# Designing a nanobody against TsaB

The target is TsaB from Borreliaceae, the dimerization subunit of the complex that adds a threonylcarbamoyl group to adenosine 37 of certain tRNAs. The binder is a 124-residue nanobody with three binding loops, CDR1, CDR2 and CDR3.

Target sequence: MMNTLAIEYSYRTLLIYFEINDEVLSIVKYKDEINYSISVPKLFNDFVLENSIDLNQLDLLINSSGPGSFTGLRISLSFIKGLSLGLSVPFVNIPTFDVFARLVHTRADKLVLSFTAGRYFLGCYRDFRLCGGIFCFSESELFEYLDNLDSKFIIVGNGIEFVCEKLKNKFEIFSDLEPFGAVLTELGKLKYLERGRQGDDILSGPFYVRLSDAEINSHLLK

Starting nanobody: QVQLVESGGGLVQAGDSLTLSCAASGREIVFFGEGWFRQHPGKEREFVASIELVSKLIYYADSVKGRFTISRDDVKNMVYLQMNSLKPEDTAVYYCAAELYVKSRKRPEKFKYWGQGTQVTVSS

Predicted complex (target, then binder):
């Protein structure tokens, strides 16, 4: 049995997702609620106490590493690293877009799209694997790019509400994001097992919270 | 539409081995996590074994660990339960179950798709 904690904070909500003793315990909080009166460590500790969670039973910690909100991703990674050191439990980072691509339970090609900080991040997935890099677009650049694509792609992602109707003119949109925690957890377990039960290096852990505009633009032709 | 059909049940002697099969049909079944449950007479369904979809991790109930082995053939869409060293207390109807992303894998109500069941009877 593998007991896990997964954390996702790449967008507007904090997800804390435990698999302990074959049960799922989770909580979702909006970022605004956290910023006003509750720090992430206090929210976490209160949830653990309320549910009588024994953190010493954890085998693996899992972080959703972005792209997404820079502040949220920094907070979740720092928190996961602190838990990893304090509990002597390994952690792994899982690209947020890999989780979205896996949520769409078909082998169809996918466009993972996320809006944050006035920018659209887009990744093309084939057979659940990222093909090339992640693009960073303005809205006009996004639709110029999409106009040149086949309509076979399924779109999934966060923060696309304002462009959803325009996207539906050409693409199918997958919107059942509820299983995000379960998928993140399974991808984390897979990574951990494939690496011979080794976590990520705490010093070399990624700050993949956002590619710089220069780095993203240099990858547009991959 | 997803359909699950169990086979391989029967009457055996204590100490015998038996292999159950679960044939899965329907679109996109390769994307389902799968498990085995059993129901003793007059009891509720209880967890036996499961295999996770992405991680491929396998879980067993304590009562069968070391005796039973779950396996999966993704090409044939088959799930197997190899039952060794059978005991009279293993007598039950065995069910194959499936769900996209199994949460709380020991809880039958979390599985959407079920087979009709196959009887296993182990005599002394």
């Amino acid at each position: 049995m593998m007991n896990t904690l997964a954390i996702e904070y790449s967008y507007r909500t904090l997800l804390i997702y435990f698999e302990i003793n074959d049960e799922v315990l989770s909580i979702v909080k909006y970022k605004d609620e956290i910023n006003y009166s509750i720090s992430v460590p206090k929210l976490f500790n209160d949830f653990v106490l309320e549910n009588s969670i024994d953190l010493n039973q954890l085998d693996l910690l899992i972080n959703s590493s972005g792209p997404g909100s820079f502040t949220g991703l920094r907070i979740s990674l720092s928190f996961i690293k602190g838990l990893s050191l304090g509990l002597s439990v390994p952690f792994v980072n899982i690209p947020t877009f890999d989780v979205f691509a896996r949520l769409v339970h078909t082998r169809a090609d996918k466009l993972v799209l996320s809006f944050t900080a006035g920018r659209y991040f887009l990744g093309c997935y084939r057979d659940f694997r990222l093909c090339g890099g992640i693009f960073c677009f303005s809205e006009s650049e996004l639709f110029e790019y999409l106009d040149n694509l086949d309509s076979k792609f399924i779109i999934v992602g966060n923060g696309i509400e304002f462009v959803c109707e325009k996207l539906k003119n050409k693409f199918e949109i997958f919107s059942d994001l509820e299983p995000f925690g379960a998928v993140l957890t399974e991808l984390g377990k897979l990574k951990y097992l494939e690496r011979g039960r080794q976590g990520d290096d705490i010093l070399s852990g990624p700050f993949y919270v956002r590619l710089s505009d220069a780095e993203i633009n240099s990858h547009l032709l991959k | 539409q997803v359909q699950l059909v169990e086979s391989g049940g029967g009457l055996v002697q204590a100490g015998d081995s038996l292999t159950l099969s679960c044939a899965a049909s329907g679109r996109e079944i390769v994307f389902f996590g799968e498990g085995w449950f059993r129901q003793h007479p007059g009891k509720e369904r209880e967890f036996v074994a499961s295999i996770e979809l992405v991680s491929k991790l396998i879980y067993y109930a304590d009562s069968v660990k070391g005796r039973f082995t779950i396996s999966r053939d993704d090409v044939k869409n088959m799930v197997y339960l190899q039952m060794n060293s059978l005991k009279p207390e293993d007598t039950a109807v065995y069910y194959c179950a499936a769900e996209l992303y199994v949460k709380s894998r020991k809880r039958p109500e979390k599985f959407k798709y079920w087979g009709q069941g196959t009887q296993v009877t182990v005599s002394s």

The site centres on a helical stretch of the target from Pro179 to Glu194, where hydrophobic side chains mix with the charged Glu186 and Lys189. Nearby lie Arg102 and loops carrying Met1, Asp22, His105 to Arg107, Phe128 and Asp176. Numbering is sequential along each chain and follows no antibody scheme.

All structures and outcomes here come from a structural model and remain predictions, unverified by experiment. Each step alters the parent, meaning the best design so far. Changes are always in the binder, and the residues they touch belong to the target.

## 1. What do F31L, L57I, Y101A and R105T do together?

In the binder, Phe31 rests on the target's His105 loop and Phe128, and Leu57 on Met2, Lys189 and Leu193. Tyr101 touches Val183 and hydrogen-bonds to the target's Arg102 backbone, while binder Arg105 forms salt bridges with Glu19 and Asp22.

The set is predicted to impair binding and is dropped. The model cannot place the variant reliably. Losing two aromatic rings may leave too little contact surface, but no single change can be blamed.

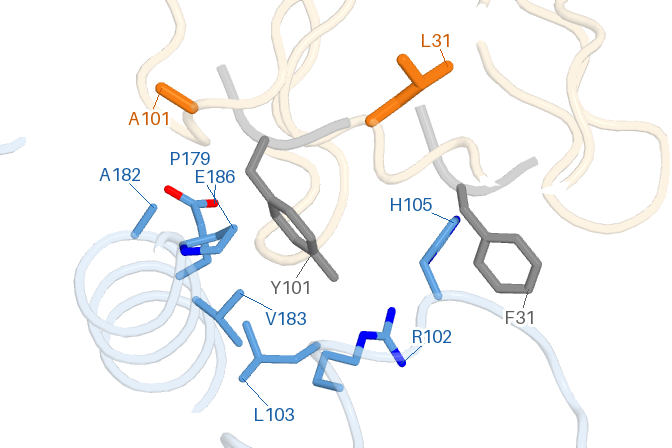
Y101A and F31L near the target's Arg102, His105 and Val183, with old side chains in gray, new ones in orange and target residues in blue. Each close-up shows one of several predicted models, with close polar atoms joined by dashes; the description keeps to bonds found in a majority of the models.

## 2. How does S104R affect binding?

Ser104, in CDR3, only grazes the target's Asp22, Glu23 and Val24.

The variant is predicted to bind far more weakly, so the parent stays. Its position on the target is uncertain. Arginine would seem to suit these acidic neighbours, and the contacts do not explain the loss.

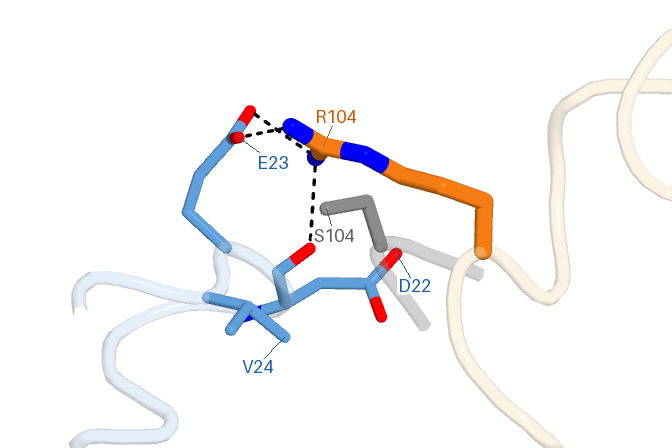
S104R beside the target's Asp22, Glu23 and Val24.

## 3. What follows from E28T, E52I, L100D and K103Y?

Binder Glu28 brushes the target's His105 loop, and Leu100 lies against His105 itself. Glu52 pairs with Lys189 but sits near the like-charged Glu19 and Glu186. Lys103 pairs with Glu178 and touches Ala182.

Predicted affinity is much lower, and none of the four is kept. No dependable pose emerges. Putting a charged aspartate where leucine packed could be costly, though the group hides each change's share.

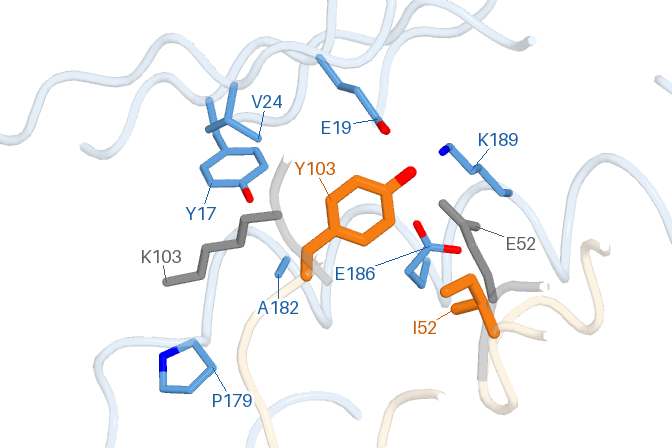
K103Y and E52I near the target's Glu19, Ala182, Glu186 and Lys189.

## 4. What happens with Y59W?

Tyr59, in CDR2, leans on the target's Met1 and hydrogen-bonds to Lys189.

Tryptophan gives a far poorer predicted binder and is set aside. The model finds no convincing placement. The larger ring lacks tyrosine's hydroxyl, so it may forfeit the hydrogen bond or fit badly.

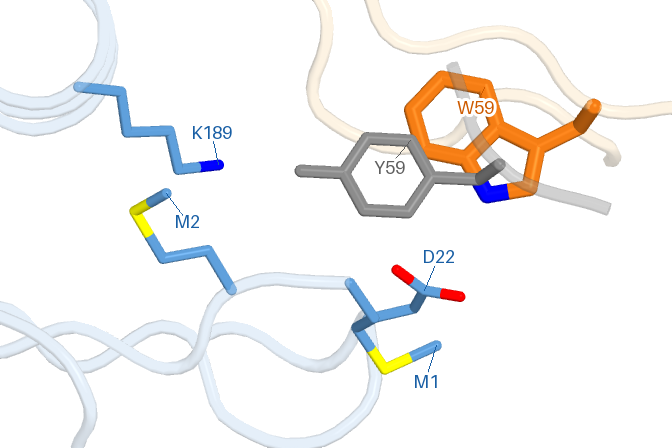
Y59W near the target's Met1, Met2, Asp22 and Lys189.

## 5. How do I29Y, E52I, V54I and V102P fare?

Binder Ile29 and Val102 make no lasting contact. Glu52 pairs with the target's Lys189 close to two glutamates. Val54 touches Arg102, Glu186 and Leu187, and its backbone hydrogen-bonds to Glu186.

This combination is predicted to improve binding, and all four changes enter the new parent. Tyr29 reaches the target's His105 and Thr106, Ile52 rests on Glu186, and Ile54 adds Val183 while losing the backbone bond. Pro102 stays out of contact. Elsewhere, binder Val30 meets Arg107, and Tyr101 and Ser104 gain hydrogen bonds to His105 and Asp22, while Ser55 leaves Lys189.

Less charge repulsion and fuller hydrophobic packing plausibly help. E52I also appears in step 3, however, so the credit belongs to this group as a whole.

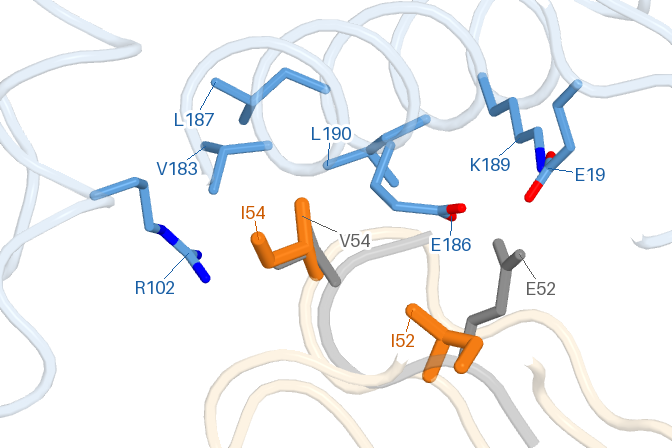
V54I and E52I beside the target's Val183, Glu186, Leu187 and Lys189.

## 6. What is the effect of I54A, Y59N, Y101F and K103S?

Binder Ile54 covers the target's Arg102, Val183, Glu186 and Leu187, and Tyr59 touches Met1. Tyr101 hydrogen-bonds to His105 and lies against Pro179, while Lys103 pairs with Glu178.

The result is far inferior by the score and is discarded. It has no trustworthy pose. All four side chains shrink, and cutting Ile54 back to a methyl group may leave a gap over the helix.

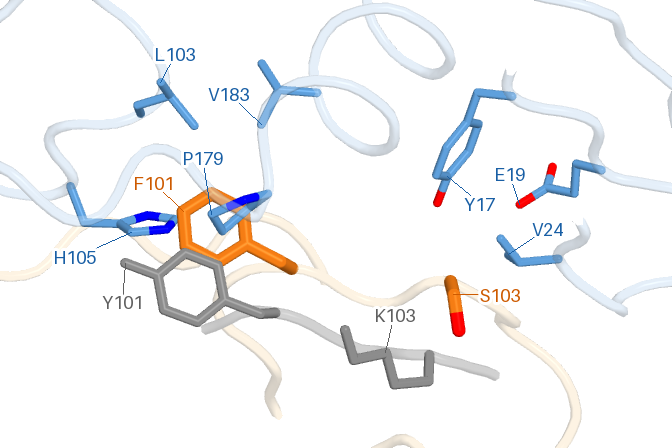
Y101F and K103S near the target's His105, Pro179 and Val183.

## 7. What does L57R do?

Leu57, in CDR2, lies against the target's Lys189 and Leu193.

Arginine is predicted to impair binding severely, so leucine remains. The model cannot settle on a complex. The change probably replaces a useful hydrophobic contact with a positive charge beside Lys189.

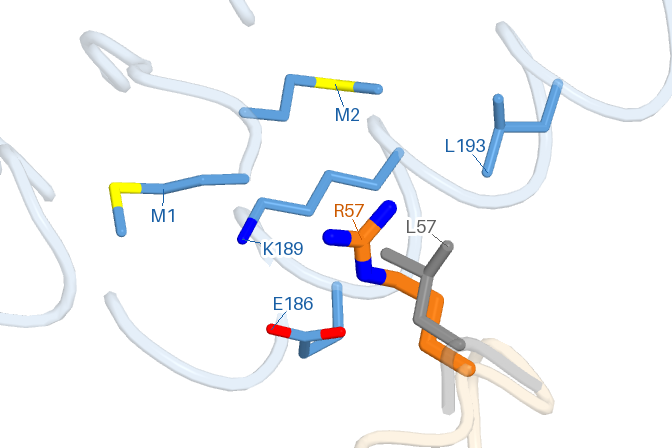
L57R near the target's Glu186, Lys189 and Leu193.

## 8. How does S104R behave in this parent?

Binder Ser104 now hydrogen-bonds to the target's Asp22.

Predicted affinity is about the same, and the parent stands. Arg104 forms a salt bridge with Glu23 and binder Pro102 meets Ala182, but Lys103 loses its bridge to Glu178. These gains and losses may cancel. The contrast with step 2 shows that a change's effect can depend on the surrounding sequence.

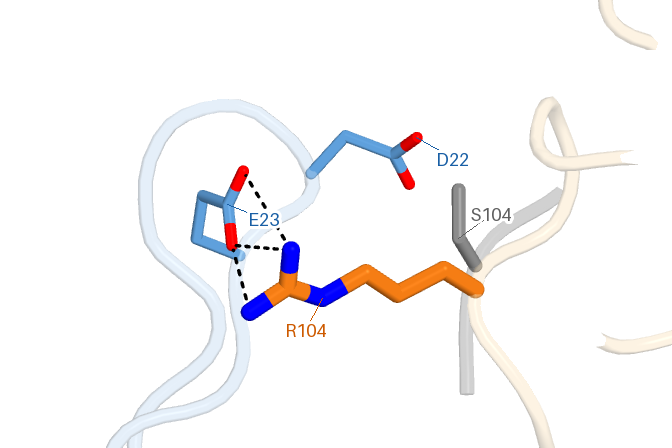
S104R beside the target's Asp22 and Glu23.

## 9. What comes of Y101M?

Tyr101, in CDR3, touches the target's His105 and Pro179 and hydrogen-bonds to the histidine.

The variant is roughly level by the score and is not adopted. Met101 only skims Pro179. The binder also loses the contacts of Phe32 with Val183, Tyr59 with Met1 and Lys103 with Glu178. These interactions, and the tyrosine's hydrogen bond, appear dispensable in this parent.

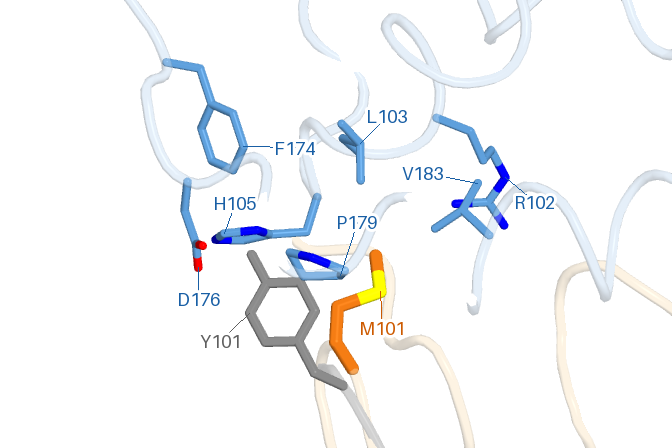
Y101M near the target's His105, Asp176 and Pro179.

## 10. How does the design respond to R105L?

Binder Arg105 forms salt bridges with the target's Glu19, Asp22 and Glu186, close to the positive Lys189.

The variant is predicted to bind much more tightly and becomes the parent. Leu105 holds no steady contact. Binder Pro102 settles onto Pro179 and Ala182, while Phe32 leaves Ala182 and Val183, and Tyr59 leaves Met1.

The salt bridges may not have repaid the cost of stripping water from arginine and holding it near Lys189. Removing it may also let CDR3 sit better. R105T removes the same charge in step 1, but three other changes obscure its effect.

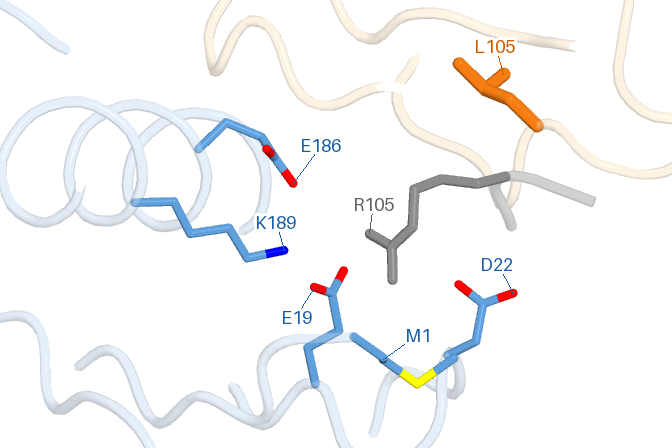
R105L near the target's Glu19, Asp22, Glu186 and Lys189.

## 11. What do R27Q, V30S, Y101R and K106Y bring?

Binder Val30 nestles against the target's His105, Thr106, Arg107 and Phe128, with a backbone-to-backbone hydrogen bond to His105. Tyr101 touches His105 and Pro179. Arg27 just reaches Thr106, and Lys106 grazes Met1 and Asp22.

Together they make a much poorer predicted binder and are rejected. Ser30 keeps the backbone bond but loses Thr106 and Arg107, and Gln27 has no lasting partner. Arg101 pairs with Asp176 and Glu178, Tyr106 rests on Met1 and Asp22, and Tyr59 regains Met1. The new contacts may fail to offset weaker packing at binder positions 30 and 101.

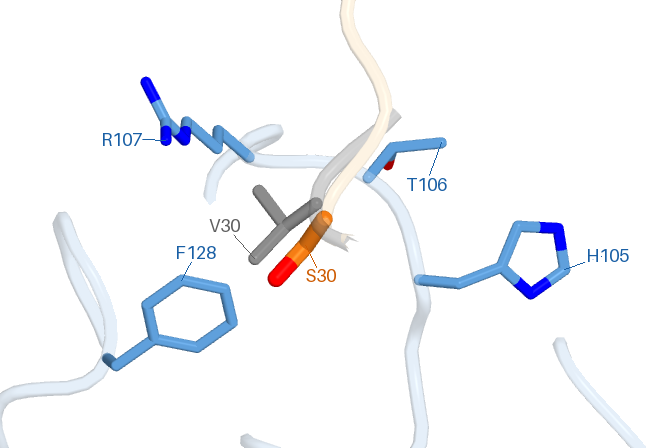
V30S beside the target's His105, Thr106, Arg107 and Phe128.

## 12. What results from V30Y, I54V, P102H and S104L?

Binder Val30 sits on the target's His105 loop, and Ile54 on Val183, Glu186 and Leu187. Pro102 touches Pro179 and Ala182, and Ser104 hydrogen-bonds to Asp22.

Predicted affinity is far lower, so the parent is retained. No reliable arrangement is found. Tyrosine might crowd the loop and histidine might loosen CDR3, but four contacts are disturbed at once.

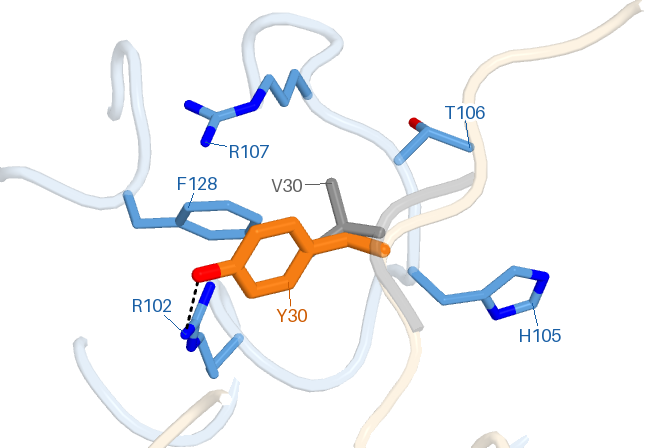
V30Y near the target's His105, Thr106, Arg107 and Phe128.

## 13. How does L57R fare with leucine at binder position 105?

Binder Leu57 still touches the target's Lys189 and Leu193.

The variant is predicted to bind far more weakly and is dropped. Arg57 bridges to Glu19, Asp22 and Glu186 beside Lys189, and no longer touches Leu193. Binder Lys56 loses Leu190, and Ser104 loses its bond to Asp22.

Arg57 has the same charged neighbours that Arg105 had before step 10. Together with step 7, this suggests that arginine suits this cluster poorly despite the salt bridges it offers.

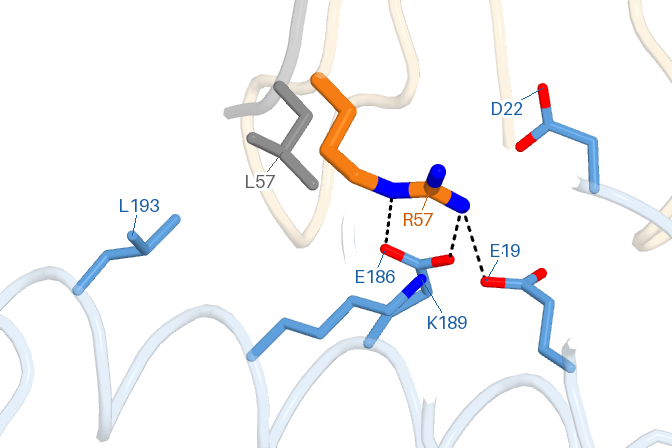
L57R among the target's Glu19, Asp22, Glu186, Lys189 and Leu193.

## 14. What does K103N change?

In this parent, CDR3's Lys103 has no consistent target partner.

The asparagine variant is superior by the score and becomes the parent. Asn103 is also out of contact, and binder Ser104 loses its hydrogen bond to Asp22. The contacts do not account for the gain, which might reflect loop shape or overall charge.

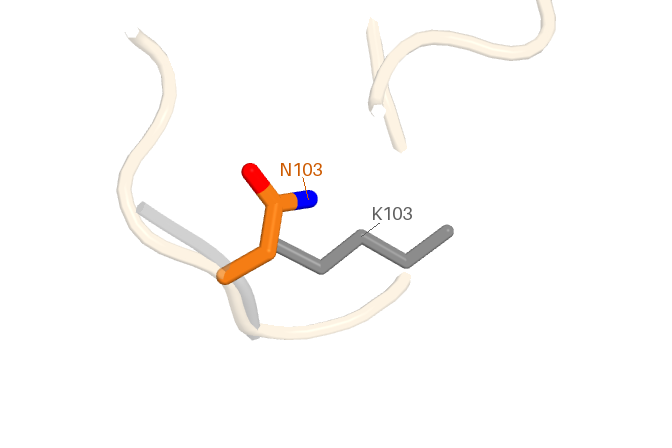
K103N, with no target residue close enough to be drawn.

## 15. How do Y29F, F32L, L57V and P102G act together?

Binder Tyr29 lightly touches the target's His105 and Thr106, and Phe32 rests on Glu186. Leu57 meets Lys189 and Leu193, while Pro102 meets Pro179 and Ala182.

The set is predicted to impair binding greatly and is not kept. Its pose is unresolved. Smaller side chains may fall short of the helix, and glycine may make CDR3 too flexible, but these effects cannot be separated.

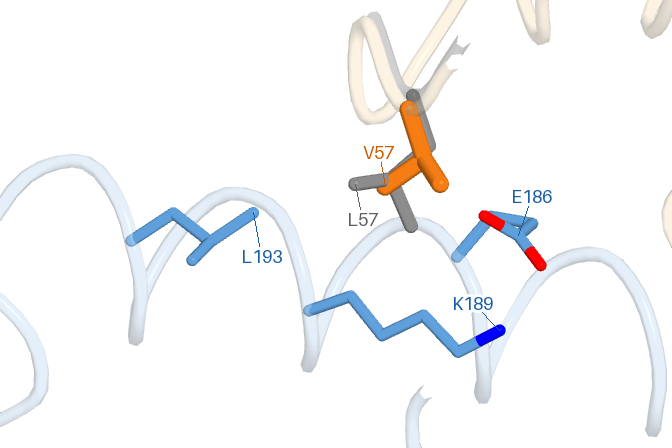
L57V near the target's Glu186, Lys189 and Leu193.

## 16. What is the effect of S55A?

Ser55, in CDR2, touches the target's Glu186 and hydrogen-bonds to it.

Predicted affinity is much lower with alanine, so serine stays. The variant cannot be placed with confidence. Since only a hydroxyl is removed, its hydrogen bond probably matters, perhaps by satisfying a carboxylate that the binder partly covers.

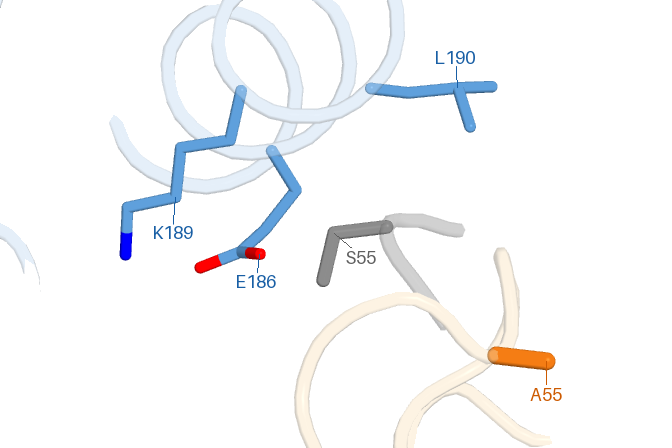
S55A, with the variant laid onto the parent's pose, near the target's Glu186, Lys189 and Leu190.

## The resulting design

The best design comes from step 14 and carries I29Y, E52I, V54I, V102P, K103N and R105L. It is a far better predicted binder than the start, and its interface is modelled with confidence.

Final nanobody: QVQLVESGGGLVQAGDSLTLSCAASGREYVFFGEGWFRQHPGKEREFVASIILISKLIYYADSVKGRFTISRDDVKNMVYLQMNSLKPEDTAVYYCAAELYPNSLKRPEKFKYWGQGTQVTVSS

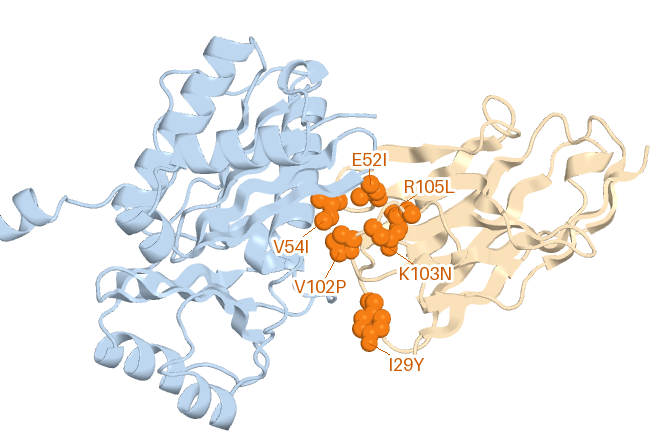
The whole final complex, with the target in pale blue, the binder in pale orange and side chains that differ from the start as orange spheres.

## What this target wants from a binder

The predictions favor hydrophobic CDR2 side chains along the target's helix: Ile52 on Glu186, Ile54 on Val183, Leu187 and their neighbours, and Leu57 on Lys189 and Leu193. Among them, binder Ser55 offers a small hydrogen-bond donor to Glu186. Single changes support Ser55 and Leu57, whereas the isoleucines are tested only in groups.

In CDR1, the model favors a compact hydrophobic Val30 against the target's His105 loop and Phe128, with Phe32 over Glu186. In CDR3, Leu100 touches His105, Pro102 covers Pro179 and Ala182, and Lys106 pairs with Asp22. Tyr101 meets Pro179 and Asp176, although methionine is tolerated there in an earlier parent. Uncharged residues are preferred at binder positions 103 and 105, neither of which needs a steady contact.

The predictions argue against losing the Ser55 hydroxyl and, at least in the starting design, against tryptophan at binder position 59. Above all, they disfavor pushing arginine into the target's cluster of Glu19, Asp22, Glu186 and Lys189, where extra salt bridges accompany weaker predicted binding.